The surface covered by this nanobody lies on an HMA domain-containing protein from Lachnospiraceae, where two helices, neighbouring strands and their connecting loops meet. It offers nonpolar side chains, exposed backbone groups and a pair of glutamates.

Target: MLDVQREEIAAAKIKRKKRKLTGPVIAKKTMFITGMHCEHCVQSVTDSLNRIDGVSARVDLNKSCAEISLDREIGEDILICAVEKAGFLVESIQS

Starting nanobody: EVQLVESGGGLVQPGGSLRLSCAASDYTDSLYLMGWYRQAPGKGREFVAAILESGIARYADSVKGRFTISRDNSKNTVYLQMNSLRAEDTAVYYCAAGEGPGYGAAYWGQGTQVTVSS

In silico complex, binder last:
Amino acid sequence: MLDVQREEIAAAKIKRKKRKLTGPVIAKKTMFITGMHCEHCVQSVTDSLNRIDGVSARVDLNKSCAEISLDREIGEDILICAVEKAGFLVESIQS
Amino acid sequence: EVQLVESGGGLVQPGGSLRLSCAASDYTDSLYLMGWYRQAPGKGREFVAAILESGIARYADSVKGRFTISRDNSKNTVYLQMNSLRAEDTAVYYCAAGEGPGYGAAYWGQGTQVTVSS
Repeated sequence: MLDVQREEIAAAKIKRKKRKLTGPVIAKKTMFITGMHCEHCVQSVTDSLNRIDGVSARVDLNKSCAEISLDREIGEDILICAVEKAGFLVESIQS
Repeated sequence: EVQLVESGGGLVQPGGSLRLSCAASDYTDSLYLMGWYRQAPGKGREFVAAILESGIARYADSVKGRFTISRDNSKNTVYLQMNSLRAEDTAVYYCAAGEGPGYGAAYWGQGTQVTVSS
């Protein structure tokens, strides 16, 4: 039941990247992103956003956007930074 | 590491034109994505235009038909031709670049002032 050593070691911290599915959604945002034109682009952006605790993102390549669901308050600057770290630029964010 | 240097800003009358340039240094490959943003005093950063290495360009609605983005891949340089300038175009214009998938970095320039005033 208590597995503090495994939890803290976090050697399993990177088992698999998973979409966040816990907690009630308190906000949704549409982020328009320039530069996404391939599946690797989509994967990079999706992975970067979904690493943020409390974020569930799905990228729509045809609309050049990420649909973002949040289960806690997260600043737009944090979301923008994630996209920039993936190598792309944000056009706008709409709620 | 990569440095973006903007030039071409200045003072112009309404209806006038300016051409901005931004050169990237310390990068040997062609940059995947280059673009322009602007920030007026007391406002947030606003997307203006972006262009891919392939030449595909996107524009904010507020500048469509008046601004043209272009690039020279061999020089890692992006340009913004600004025509029919209006007072609301007054801002500091920032060059931006993204390396795209696989590299995972974006870069920003220091900005160049554009002022549209009678």

All structures and binding outcomes here are computer predictions, not measurements. Residues are numbered sequentially along each chain, without an antibody numbering scheme. Every mutation is made in the binder, on the running best, which is initially the starting design.

The first trial is L52K, at a CDR2 leucine that lies against the target's G35 and H37. Next to the running best, the variant is predicted to bind far worse. The model finds no reliable placement for it. A charged, flexible lysine is probably a poor substitute for a compact nonpolar cover over this loop.

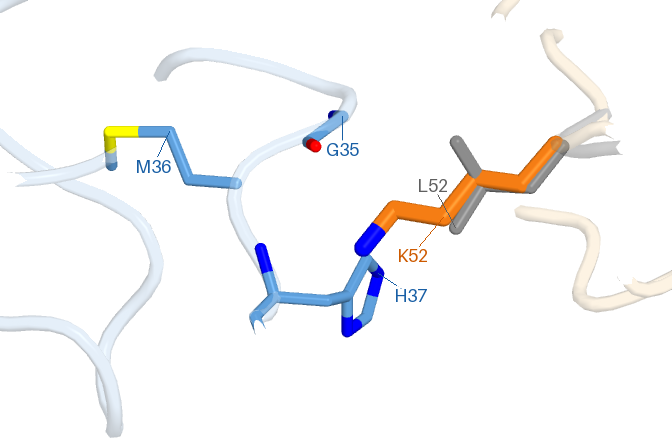
L52K on the earlier pose beside target G35, M36 and H37, with the old side chain gray, the new one orange and target residues blue. Here and below, any dashes link polar atoms that lie close in one sampled model; the text goes by what most predictions agree on, which may be fewer bonds.

Y32L, P101A and G104K come together. Y32, in CDR1, hydrogen-bonds to the backbone of target G35 and rests on G35 and F88. In CDR3, P101 fits against target H40, C41 and F88, while G104 grazes target residues 84 to 87. The combination greatly weakens predicted binding, leaving the pose uncertain. Two rings that cover target F88 disappear at once, but no single mutation can be blamed.

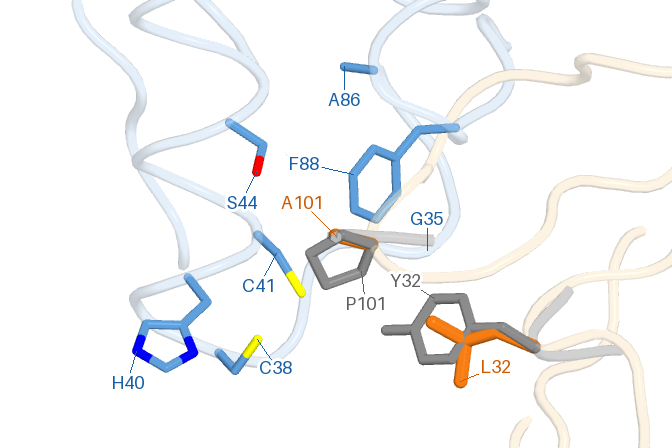
P101A and Y32L on the earlier pose, near target G35, H40, C41 and F88.

A50Q enlarges a CDR2 alanine that sits against target T34. In the model, it appears to impair binding severely, and no dependable complex emerges. The likely reason is that a methyl group fits here and a long polar side chain does not.

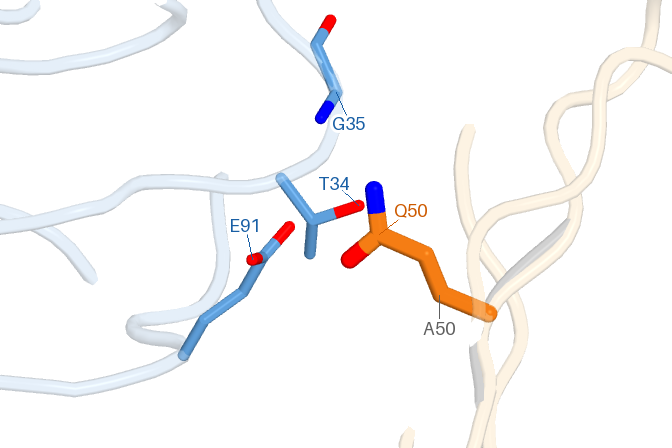
A50Q on the earlier pose, with target T34, G35 and E91.

G100S alters a CDR3 glycine whose backbone hydrogen-bonds to that of target G87. Predicted affinity is badly compromised, with no clear binding mode. Serine has the same backbone groups, so the difficulty may lie in crowding, or in a loop conformation that only glycine adopts easily.

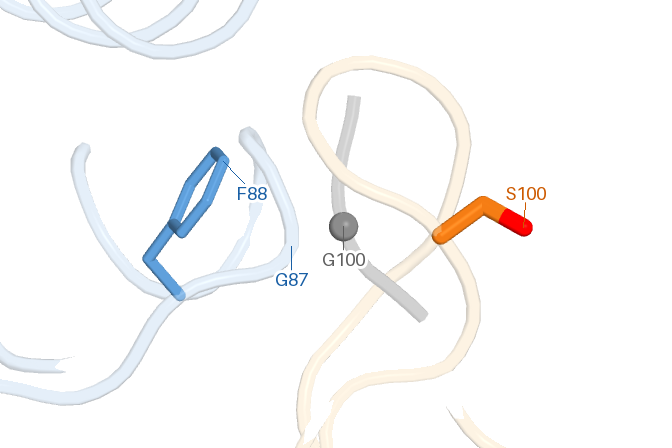
G100S on the earlier pose, beside target G87 and F88.

Y32D tests on its own the tyrosine that contacts target G35 and F88. With the running best as the baseline, it lowers computed affinity sharply, and the binder cannot be placed with confidence. Aspartate, like leucine, lacks the aromatic face and the long reach to a hydroxyl, and it would also bring charge near the target's phenyl ring.

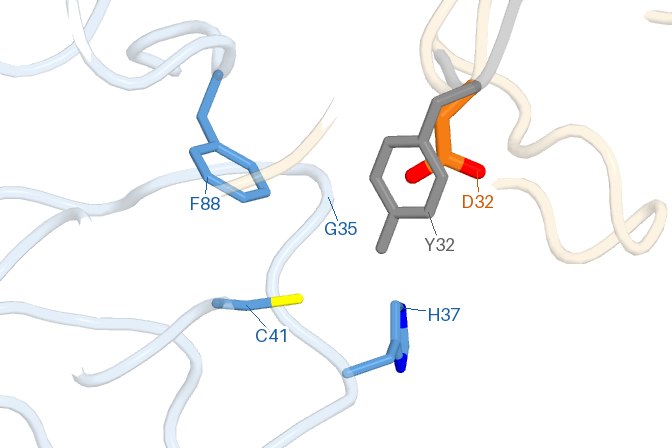
Y32D on the earlier pose, among target G35, H37, C41 and F88.

R58Y replaces the CDR2 arginine that forms a salt bridge with target E91. This variant is expected to bind much less well than the running best, and its pose is unresolved. Tyrosine can donate a hydrogen bond but cannot balance a carboxylate, which suggests that the positive charge matters.

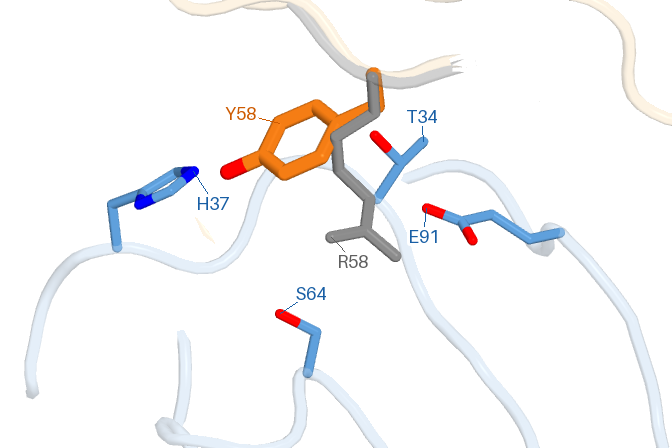
R58Y on the earlier pose, with target T34, H37, S64 and E91.

The next trial combines A50V, L52R and G104A, at positions that respectively meet target T34, cover G35 and H37, and skim residues 84 to 87. Together they weaken modelled binding drastically, giving no trustworthy pose. Extra bulk at 50 and a cation at 52 echo earlier trials, though their shares cannot be separated.

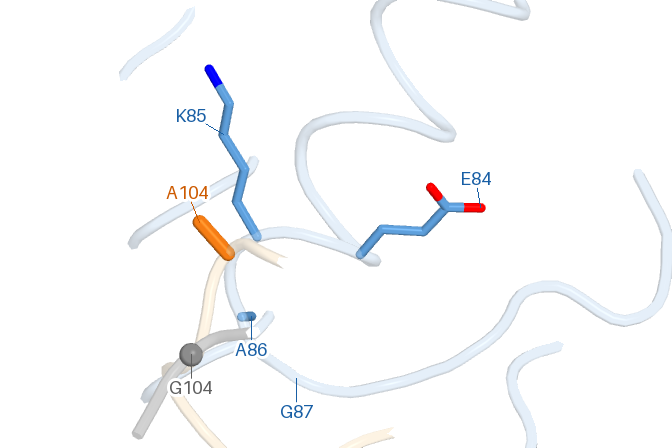
G104A on the earlier pose, facing target E84, K85, A86 and G87.

P101R, G104A and A106K all fall in CDR3. The proline lies on target H40, C41 and F88, the glycine brushes residues 84 to 87, and A106 rests on target E84. The modelled set appears to impair binding heavily, and no convincing arrangement is found. Lysine might in principle pair with the glutamate, but two long cations may be too much for a closely fitted loop.

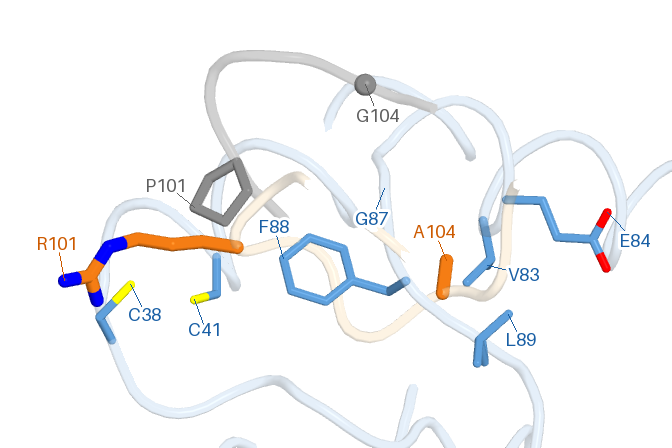
P101R and G104A on the earlier pose, near target C41, E84, G87 and F88.

A50G removes the methyl group that touches target T34. Predicted affinity is essentially unaltered, and the running best stands. Glycine makes only faint contact with the threonine. Taken with A50Q, this suggests that staying small matters more here than the methyl contact does.

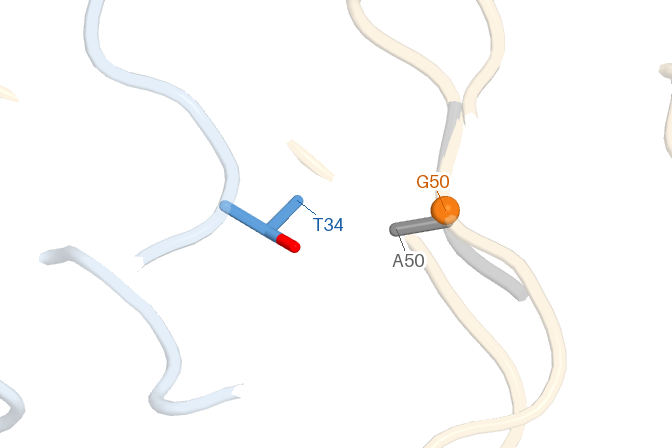
A50G beside target T34.

A105E changes a CDR3 alanine in light contact with target E84, K85 and G87. It keeps computed affinity near baseline and is not retained. The glutamate skims the same residues without forming a salt bridge to K85, so its charge probably points mostly toward solvent.

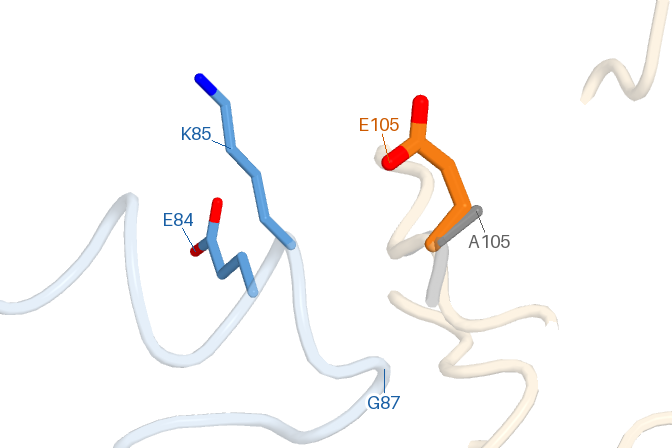
A105E beside target E84, K85 and G87.

A105N puts asparagine in place of the same loosely engaged alanine. Next to the running best, this variant is predicted to bind better, and it becomes the new running best. The backbone of N105 now hydrogen-bonds to the backbones of target E84 and K85. Since these are main-chain bonds, asparagine may act by adjusting the loop's shape.

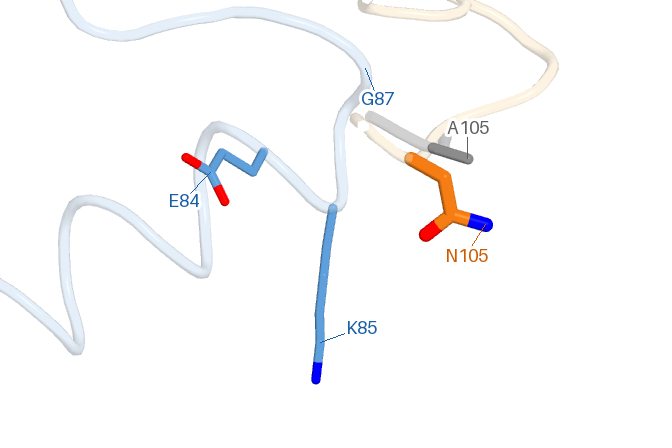
A105N beside target E84, K85 and G87.

E53D, G102V and N105G follow. E53 has no persistent target contact, G102 grazes target H40 and S44, and N105 makes the backbone bonds just described. The trio greatly weakens predicted binding. D53 remains uninvolved, V102 brushes target A86 instead, and G105 only skims target E84, K85 and G87. A branched valine could distort CDR3, but the trial does not isolate it.

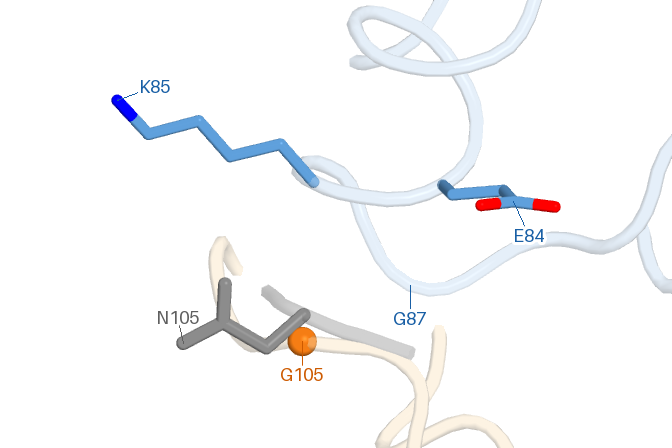
N105G beside target E84, K85 and G87.

A57T changes a CDR2 residue with no lasting contact to the target. In the model it appears to leave binding about the same, and it is set aside. Threonine makes no steady contact either, which probably explains the tolerance.

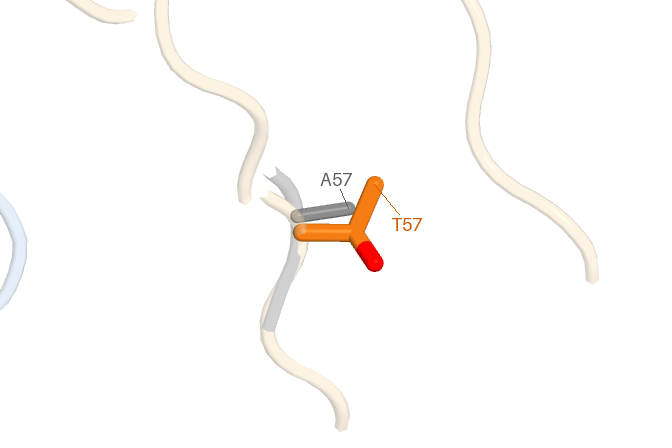
A57T, with no target residue close enough to be drawn.

R58Q, A96N and A106V alter three contact points. R58 pairs with target E91, A96 in CDR3 touches target L89, and A106 rests on target E84, to which it now also makes a backbone hydrogen bond. Predicted affinity is severely compromised, and the pose is in doubt. The lost charge, a polar amide beside leucine and added bulk at 106 could each contribute.

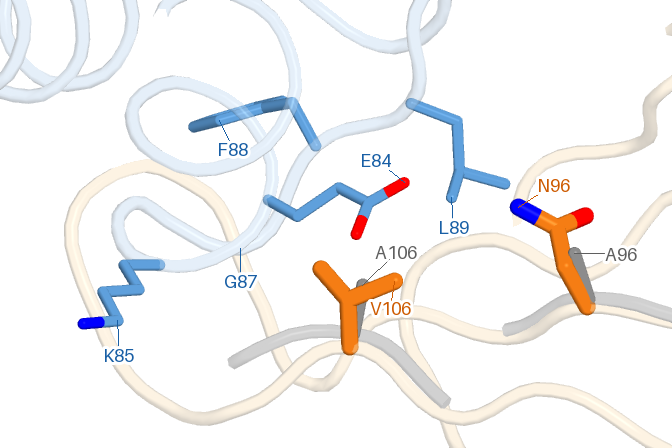
A106V and A96N on the earlier pose, near target E84, G87, F88 and L89.

L52S, G102N and N105S replace the leucine over target G35 and H37, the glycine near target H40 and S44, and the asparagine bonded to target E84 and K85. Relative to the running best, they lower expected affinity steeply, with no settled complex. Losing the leucine's nonpolar surface is one plausible cause, and losing glycine's flexibility is another.

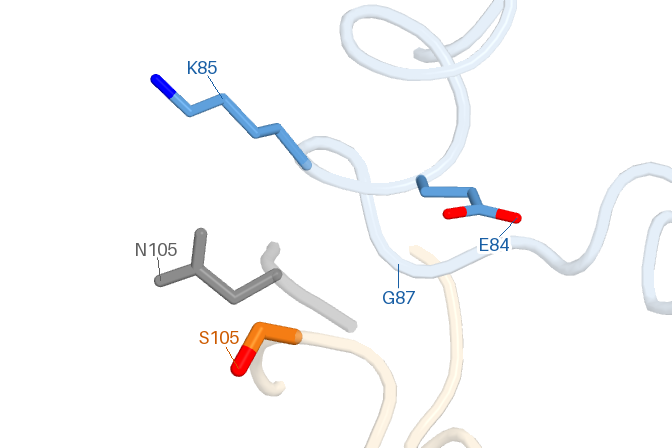
N105S beside target E84, K85 and G87.

L33Q changes a CDR1 leucine nestled among target T34, G35, F88 and L89. The variant is predicted to bind worse than the running best. The nanobody takes a different pose, in which Q33 lies against target P24 and hydrogen-bonds to the backbone of V25. An amide probably suits the original, largely nonpolar patch too poorly to hold that arrangement.

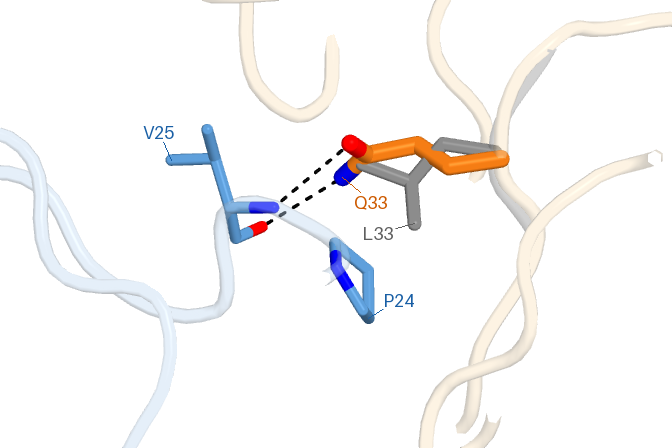
L33Q beside target P24 and V25, with the old binder laid onto the new pose.

D29G, A57T and N105G are tried together. Neither D29, in CDR1, nor A57 touches the target steadily, while N105 bonds through its backbone to target E84 and K85. The combination strengthens predicted binding, and all three mutations pass into the running best. G29 and T57 make no steady contacts, and G105 merely brushes target residues 84 to 87, so the contacts do not explain the gain. Evidently the bonds made by N105 are dispensable in this setting.

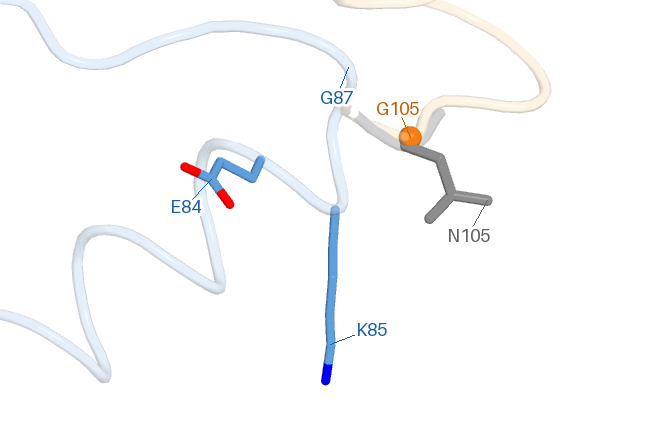
N105G next to target E84, K85 and G87.

L52F, G100S and G105F act on a leucine now resting on target H37 alone, the glycine bonded to target G87, and the glycine skimming target residues 84 to 87. As modelled, they appear to impair binding severely, and no reliable pose results. G100S did as much alone, so little can be concluded about either phenylalanine.

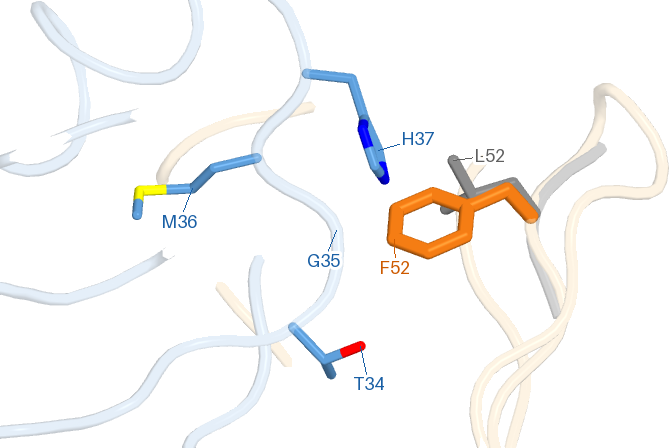
L52F on the earlier pose, with target T34, G35, M36 and H37.

The best design overall differs from the start by D29G, A57T and A105G. It is predicted to bind far better than the starting nanobody, with a confidently modelled interface.

Final nanobody: EVQLVESGGGLVQPGGSLRLSCAASDYTGSLYLMGWYRQAPGKGREFVAAILESGITRYADSVKGRFTISRDNSKNTVYLQMNSLRAEDTAVYYCAAGEGPGYGGAYWGQGTQVTVSS

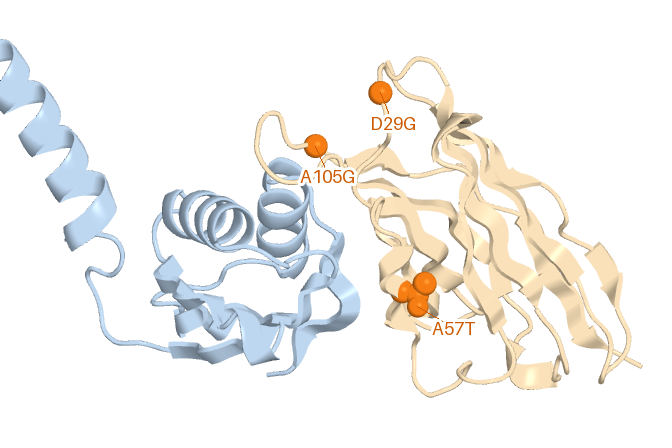
The final complex, with the target pale blue, the binder pale orange and side chains that differ from the start shown as orange spheres.

On this target, the predictions favor nonpolar cover around F88 and L89, supplied by binder Y32, L33, Y37, A96 and P101, with both tyrosines also hydrogen-bonding to target backbone. They favor a small residue at binder position 50 against target T34, leucine at 52 beside I56 over target H37, and arginine at 58 opposite target E91, which binder F47 also touches. CDR3 follows the target's backbone, with E99 and G100 bonded to target G87 and A106 to target E84, whose other partner is binder W108. The evidence for keeping P101, A96 and A106 comes only from combined mutations, and the remaining framework contacts are untested.

Binder positions 57 and 105 accept some variety, and glycine at 29 is compatible with the best predicted binding. The changes to avoid, according to the predictions, are charge at 32 or 52, a polar replacement for L33, a long side chain at 50, loss of the arginine at 58, and even a side chain as small as serine's at 100.